How does a small helical protein grip a surface made mostly of loops, where aromatic and other hydrophobic side chains lie among charges and backbone groups that water already satisfies? That is the problem this Bacteroidota thioredoxin poses for a 92-residue minibinder. All the structures and effects here come from computation, and none from experiment.

Target sequence: MKKTLIIALLLATVSFTYSQDIPVYEFEGFEQFLNQEGDSLYLVNFWATWCVPCVKEMPALNKLAINYSNTRLSILLVSLDMPRQIDSRVKPFIEKYNLQSKVILLDDPDFNSWIDKVHEDWGGAIPATLIYSKRNRAFYEQSFDYEELENIVQIKLNEL

Starting binder: MRRFFDDEVLTLEDFKELFKELLRMSREEFEEYIAENFAKGPRLRFPDEETEREVFRLLYRLYDRVGDDELAILIKMFAWELLIAVRSRRKQ

This is the structural model for those sequences.
Amino acid sequence: MKKTLIIALLLATVSFTYSQDIPVYEFEGFEQFLNQEGDSLYLVNFWATWCVPCVKEMPALNKLAINYSNTRLSILLVSLDMPRQIDSRVKPFIEKYNLQSKVILLDDPDFNSWIDKVHEDWGGAIPATLIYSKRNRAFYEQSFDYEELENIVQIKLNEL
Amino acid sequence: MRRFFDDEVLTLEDFKELFKELLRMSREEFEEYIAENFAKGPRLRFPDEETEREVFRLLYRLYDRVGDDELAILIKMFAWELLIAVRSRRKQ
Repeated sequence: MKKTLIIALLLATVSFTYSQDIPVYEFEGFEQFLNQEGDSLYLVNFWATWCVPCVKEMPALNKLAINYSNTRLSILLVSLDMPRQIDSRVKPFIEKYNLQSKVILLDDPDFNSWIDKVHEDWGGAIPATLIYSKRNRAFYEQSFDYEELENIVQIKLNEL
Repeated sequence: MRRFFDDEVLTLEDFKELFKELLRMSREEFEEYIAENFAKGPRLRFPDEETEREVFRLLYRLYDRVGDDELAILIKMFAWELLIAVRSRRKQ
């Protein structure tokens, strides 16, 4: 009994340590994701676990990722959470919502130096979404429901 | 709770008083305050760029270094909402 309990406890702790790593970038390293040169439609969404409208939008983004998994759509979810809260907030959020898209952190405290580099019209509000390809770049400082998001993505996928 | 008027100038003293009030709020109270006072809220400005830089540098140091995760989140949320309010003024 005591040996079985110890083994079960160790297995539980091992399960917690196998969580997926989430890359953390300062803006200089993050900038690569704004200028990808593939033949894809890139969707870059800025969010945080503390952003209520971002959280409300996430099911729509996740449904999009699932329904368009066999297309040239590439989704990147960029969290503005603090790196020390990855294990306590970001990973639990990914698990709770079963997010299918890649998640990274952008941690650069010099907000005024990089917000305009994402898009000149960005006031800083989140959720915000950049959608681009080789020929087109559009920025949306708003939340979406699924129908709005799907309509935009379908049009832009047809334009590839 | 302090309320802002559109185009209000936020001095360093005003910021300090506001920050003290925010630190007393629960997470739910803070979210409600932001929704009521910032979401369609006032465009704010500082008296000069030096004051603005000083305020944001202070906020970053605070949320980066406080040990309490919920407090750090609250401070970062406030910093971000303040940034939006100030940037909205510039974009007119």

The binder faces the target mainly with helices 3 and 4. Each round mutates the parent sequence, meaning the best design so far, and is compared with it.

## Round 1: E70A and I73F

In binder helix 4, E70 forms a salt bridge with target R89, and I73 rests against target W50, Q85 and R89. What happens when E70A removes the charge and I73F adds a ring?

Prediction: The variant scores far below the parent sequence and cannot be placed reliably on the target. A lost charge pair or a crowded ring could contribute.

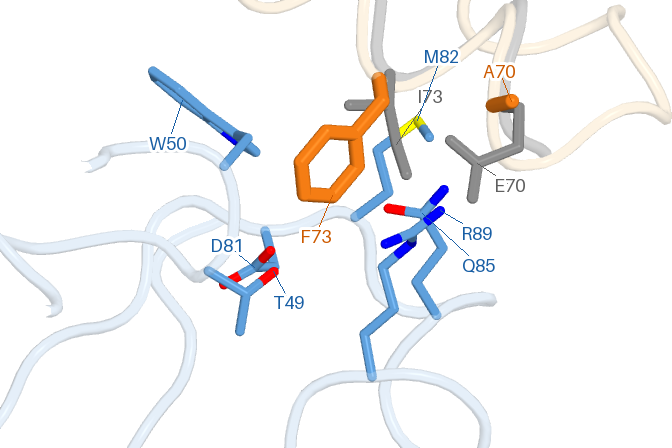
I73F and E70A near target W50, Q85 and R89, with old side chains gray, new ones orange and target residues blue. The close-ups each come from a single predicted structure, whose polar contacts are dashed; a bond that most other predictions lack is treated as absent in the text.

## Round 2: Y60W, A72W and I73S

Binder Y60, in helix 3, contacts target P109, while A72 meets target M82 and I73 meets target W50. Can Y60W and A72W add bulk while I73S takes some away?

Prediction: Binding is expected to be much weaker, with no dependable bound structure. Tryptophan may overfill position 72, and serine offers W50 little hydrophobic surface.

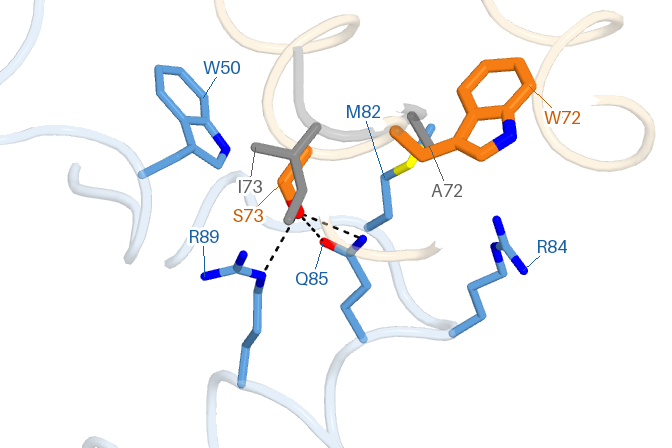
I73S and A72W with target W50, M82, R84, Q85 and R89.

## Round 3: D68Y and D69N

Binder D68, in a loop, grazes target R84. D69, early in helix 4, hydrogen-bonds through its backbone to target Q85. How do D68Y and D69N fare?

Prediction: The pair is expected to reduce affinity sharply and leaves the binder's position uncertain. Removing two acids near a target arginine is a possible cause.

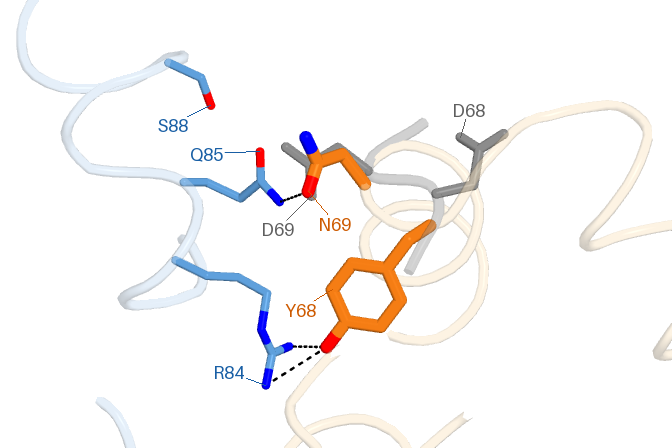
D69N and D68Y with target R84, Q85 and S88.

## Round 4: E70Q

E70Q keeps the shape of binder E70 but neutralizes it. How much does the salt bridge to target R89 matter?

Prediction: The variant scores about level with the parent sequence, which stays. Q70 only brushes R89, so the bridge appears dispensable. This points suspicion in round 1 toward I73F, though alanine is untested alone.

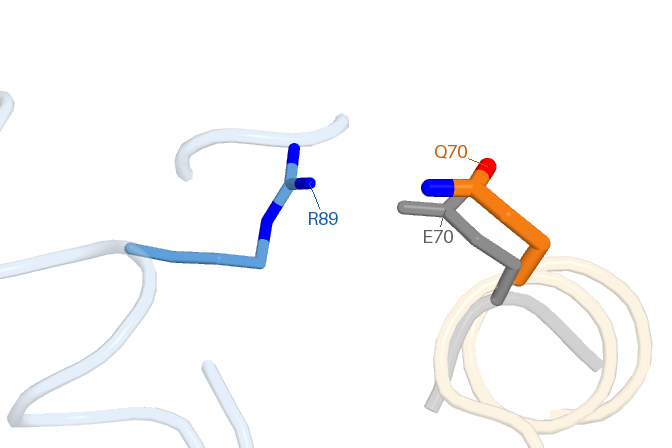
E70Q beside target R89.

## Round 5: Y63L, A72Y and K76Y

Binder Y63, in helix 3, contacts target M82 and makes a backbone hydrogen bond to target R84. A72 also meets M82, while K76 lies against target W50 and bonds to the backbone of target L80. What follows from Y63L, A72Y and K76Y?

Prediction: This is a poorer predicted binder. Both new tyrosines find extra partners, but L63 scarcely reaches M82 or R84. Binder I73 loses W50, and binder W80 loses target W114 and I115, suggesting that the added rings displace the helix.

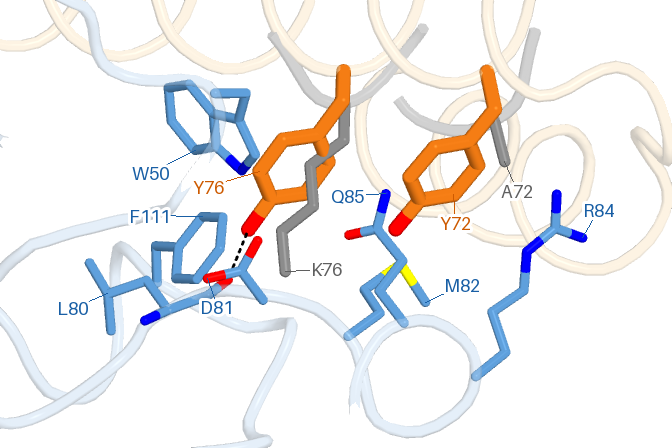
K76Y and A72Y with target W50, M82, R84 and F111.

## Round 6: D69Y

Binder D69 bonds to target Q85 through its backbone. Does the side chain matter, then, if D69Y is made alone?

Prediction: The variant is predicted to bind far more weakly, and no clear complex emerges. The backbone contact does not explain this. Aspartate may stabilize the start of the helix or complement nearby target R84.

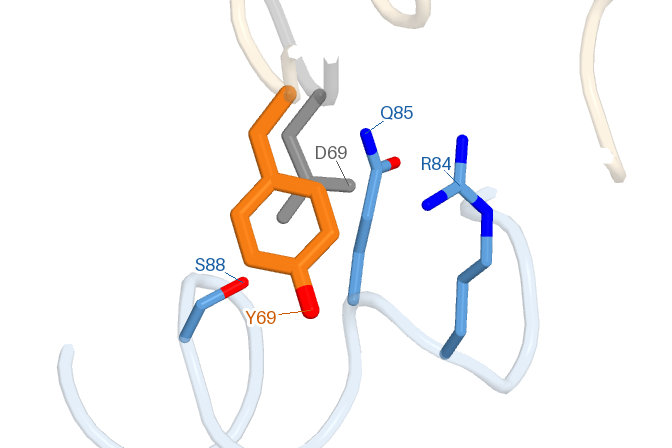
D69Y with target R84, Q85 and S88.

## Round 7: Y63E, R87K and R90Y

Binder R87, in helix 4, contacts target N112 and I115, pairs with D116, and hydrogen-bonds to the backbone of W122 and G123. Binder R90 skims N112, and Y63 lies against target M82. What do Y63E, R87K and R90Y do together?

Prediction: They score far below the parent sequence, without a trustworthy placement. Lysine may be unable to reproduce arginine's network, but the three effects cannot be separated.

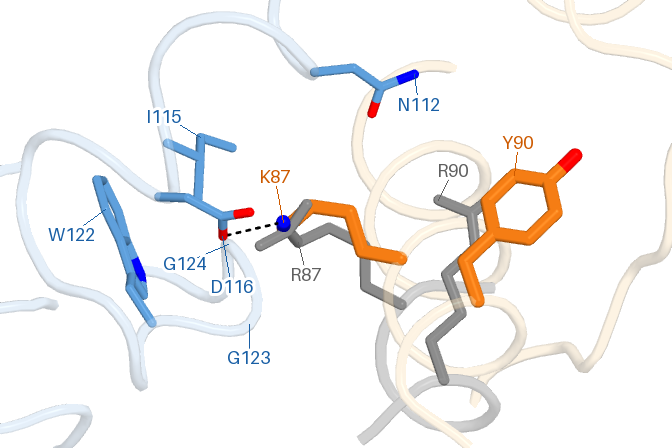
R87K and R90Y with target N112, I115, D116, W122 and G123.

## Round 8: Y63E, K76R and W80M

Binder W80, in the middle of helix 4, touches target W50, L80, F111, W114, I115 and G124, and bonds to the G124 backbone. Binder K76 meets W50 and L80, and Y63 meets M82 and R84. What is the effect of Y63E, K76R and W80M?

Prediction: The variant is predicted to bind more tightly and becomes the parent sequence. E63 keeps the tyrosine's contacts, R76 adds target F111, and M80 fits against target W50, F111 and I126. Flexible methionine may let the helix settle more comfortably, although no single mutation can claim the gain.

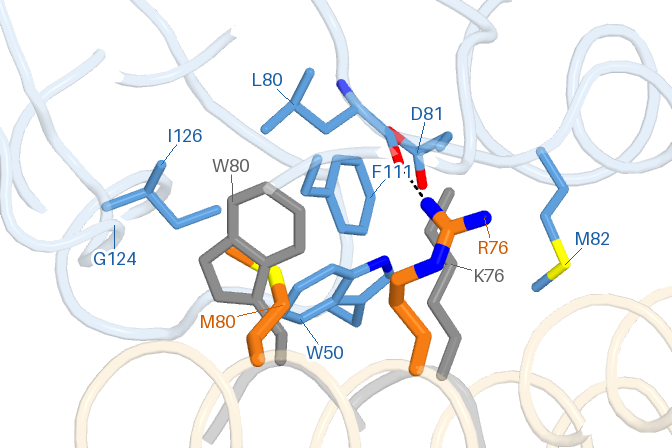
W80M and K76R with target W50, L80, F111, G124 and I126.

## Round 9: E63F

Binder E63 lies against target M82, with a backbone hydrogen bond to target R84. Would E63F suit that methionine neighbor?

Prediction: The mutation is expected to reduce affinity. F63 contacts target P109 instead and gives up both interactions. Tyrosine and glutamate each held them, so a polar tip may help orient this residue.

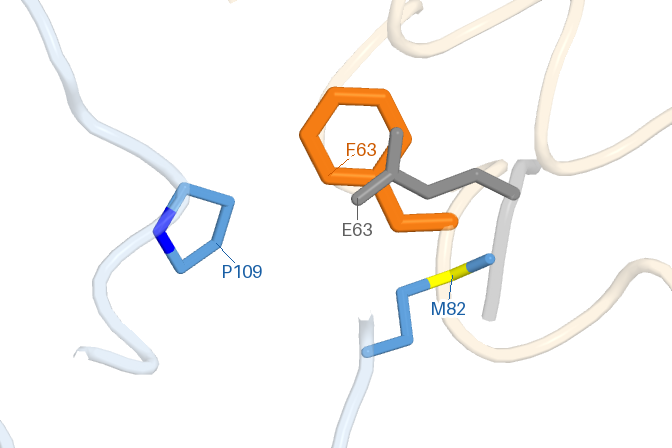
E63F with target M82 and P109.

## Round 10: D69T, I73R and R76L

Binder D69 now forms a salt bridge with target R84. I73 contacts target W50 and R89, and R76 contacts W50, F111 and the L80 backbone. Can D69T, I73R and R76L rearrange these charges?

Prediction: The variant is predicted to bind much worse, and its docking is unresolved. Threonine cannot form the salt bridge, leucine has no side-chain hydrogen-bond donor, and R73 may repel target R89.

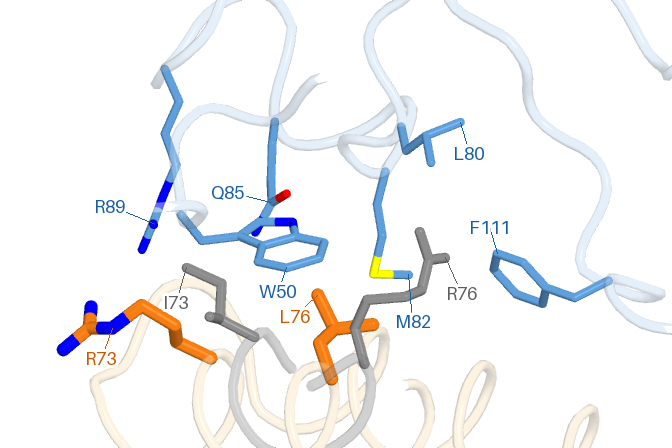
I73R and R76L with target W50, L80, R89 and F111.

## Round 11: K91R

Binder K91, at the end of helix 4, makes only glancing contact with target D121. Can K91R matter so near the terminus?

Prediction: It is expected to enhance affinity and is carried forward. R91 rests on target G123 and forms a salt bridge with target E141, although binder R87 loses its bond to N112. Arginine's reach and broad charged group probably suit this acidic edge.

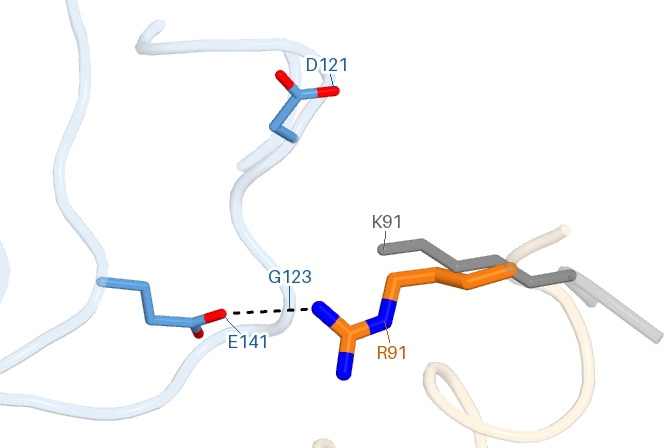
K91R with target D121, G123 and E141.

## Round 12: D64N, A72F and R76A

Binder D64, in helix 3, lightly touches target R84. A72 meets target M82, and R76 spans target W50, L80 and F111. What comes of D64N, A72F and R76A?

Prediction: This is a far poorer predicted binder, with no settled orientation. Alanine cannot span the arginine's partners, and a ring at 72 may again cause crowding.

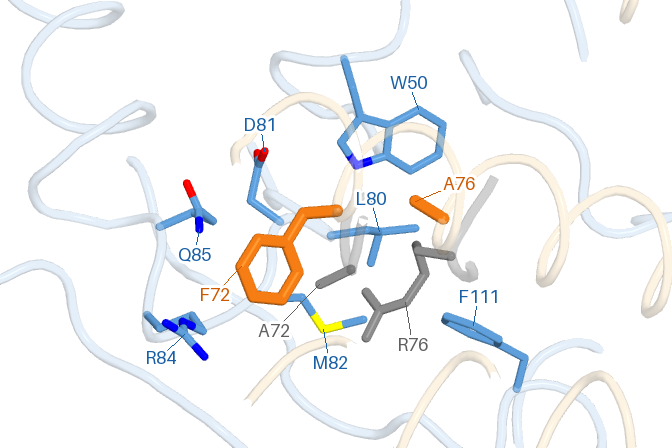
R76A and A72F with target W50, L80, M82 and F111.

## Round 13: R76Y, M80Y and R87S

Binder R76 and M80 share target W50 and F111, while R87 engages target D116 and the W122 and G123 backbone. How does the interface respond to R76Y, M80Y and R87S?

Prediction: Much weaker binding is predicted, and the modelled complex is unreliable. Serine is probably too short for the R87 network, and two tyrosines may compete for room.

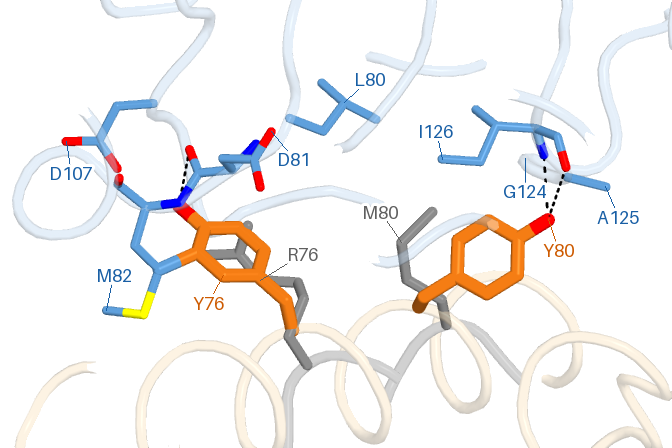
R76Y and M80Y with target L80, M82, D107, G124 and I126.

## Round 14: V66E, M77K and I84M

Binder V66, in the loop, makes a backbone hydrogen bond to target R84. In helix 4, M77 contacts target W50, and I84 covers target G124 and A125. Where do V66E, M77K and I84M lead?

Prediction: The variant scores below the parent sequence. K77 and M84 keep the same partners, but E66 loses the hydrogen bond and binder R91 leaves G123. A shifted loop or a charge beside W50 might be responsible.

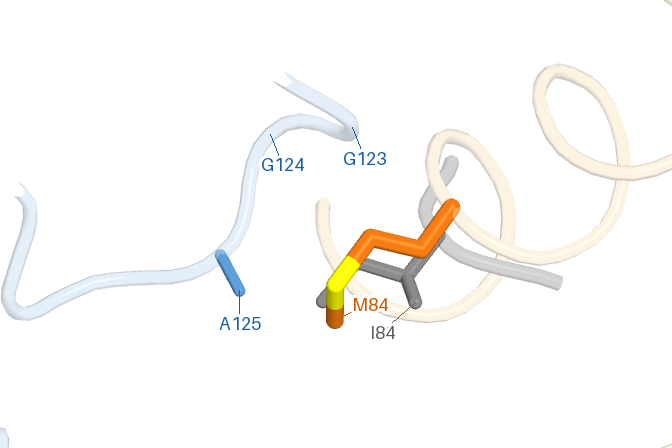
I84M with target G123, G124 and A125.

## Round 15: Y60L and M80I

Binder Y60 contacts target P109, and M80 reaches target W50, F111 and I126. Can Y60L and M80I do the same work with branched side chains?

Prediction: The pair is predicted to bind worse. L60 retains P109, but I80 no longer reaches I126, and binder R91 loses G123. Isoleucine may be too short, though Y60L could also contribute.

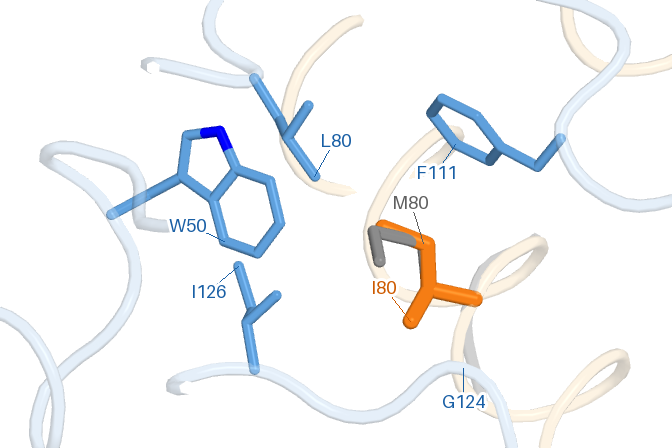
M80I with target W50, L80, F111, G124 and I126.

## Round 16: R87K

Binder R87 contacts target I115, pairs with D116 and bonds to the W122 and G123 backbone. R87K alone preserves the charge. Is charge enough?

Prediction: The mutation is expected to reduce affinity. K87 keeps I115 and D116 but loses both backbone bonds. Binder R91 moves toward target E120, D121 and W122, abandoning G123 and E141. Arginine's multiple hydrogen-bond donors seem to matter at 87.

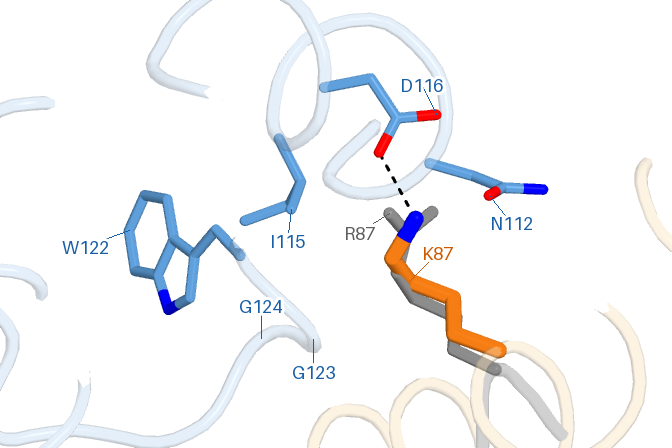
R87K with target I115, D116, W122 and G123.

## Round 17: R57Y and L83A

Binder R57, in helix 3, has no lasting partner on the target, and L83, in helix 4, contacts target F111. What do R57Y and L83A bring?

Prediction: This is a better predicted binder and becomes the parent sequence. Y57 lies against target P109 and D110, and A83 still meets F111. Binder F56 gains F111 and Y60 gains target D107, while the E70–R89 and R91–E141 salt bridges disappear. The new ring and the space left by leucine may together draw helix 3 closer.

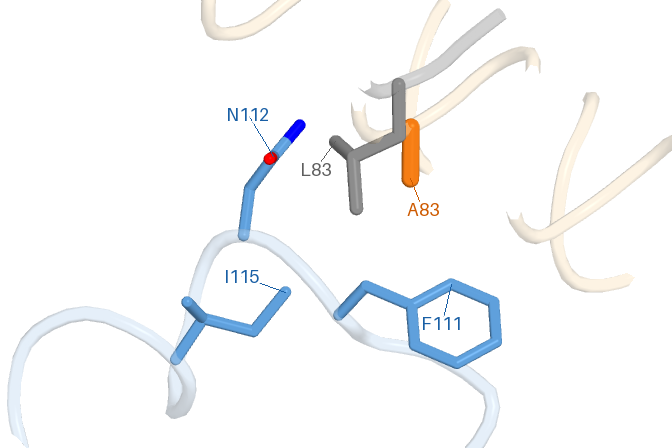
L83A with target F111, N112 and I115.

## Round 18: Y57A and R87K

Binder Y57 covers target P109 and D110, and R87 bonds to target D116, W122 and G123. What happens with Y57A and R87K together?

Prediction: The variant scores far below the parent sequence. A57 makes no stable contact, binder F56 loses F111, and K87 again lacks the backbone bonds. The drop exceeds that of R87K alone on an earlier parent, suggesting that Y57 contributes in its own right.

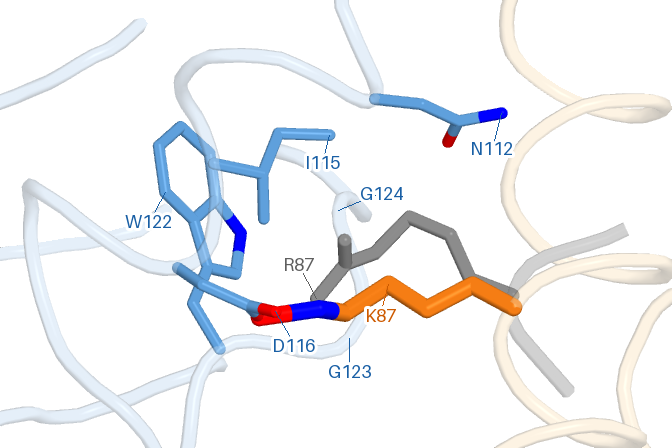
R87K with target N112, I115, D116, W122 and G123.

## What this target wants

The best design comes from round 17. It carries R57Y, Y63E, K76R, W80M, L83A and K91R, has a confidently modelled interface, and is predicted to bind far more tightly than the start.

Final binder: MRRFFDDEVLTLEDFKELFKELLRMSREEFEEYIAENFAKGPRLRFPDEETEREVFYLLYRLEDRVGDDELAILIRMFAMELAIAVRSRRRQ

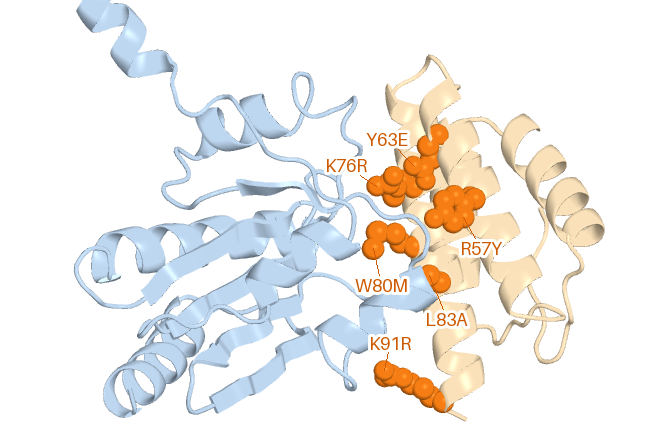
The final complex, with the target pale blue, the binder pale orange and the side chains that differ from the start as orange spheres.

The predictions favor a hydrophobic center on binder helix 4, with I73, M77 and M80 against target W50, M80 and A83 against F111, and I84 over G124 and A125. On helix 3, they favor the rings of F56, Y57 and Y60 along the target stretch from D107 to F111. Many of these preferences rest on combined mutations and remain tentative.

Around that center, they favor arginines that can reach both acids and backbone. In the final model, binder R76 engages target D107 and L80, R87 engages D116, W122 and G123, and R91 engages D116, E120 and W122. Near target M82 and R84, they favor glutamate at binder position 63, aspartate at 69 and a small residue at 72, while the charge at 70 looks optional.

The changes to avoid are lysine at 87, phenylalanine at 63 and tyrosine at 69, each predicted to weaken binding alone. Rings at 72 and replacements of I73 also warrant caution, since they appear only in designs that score below their parents.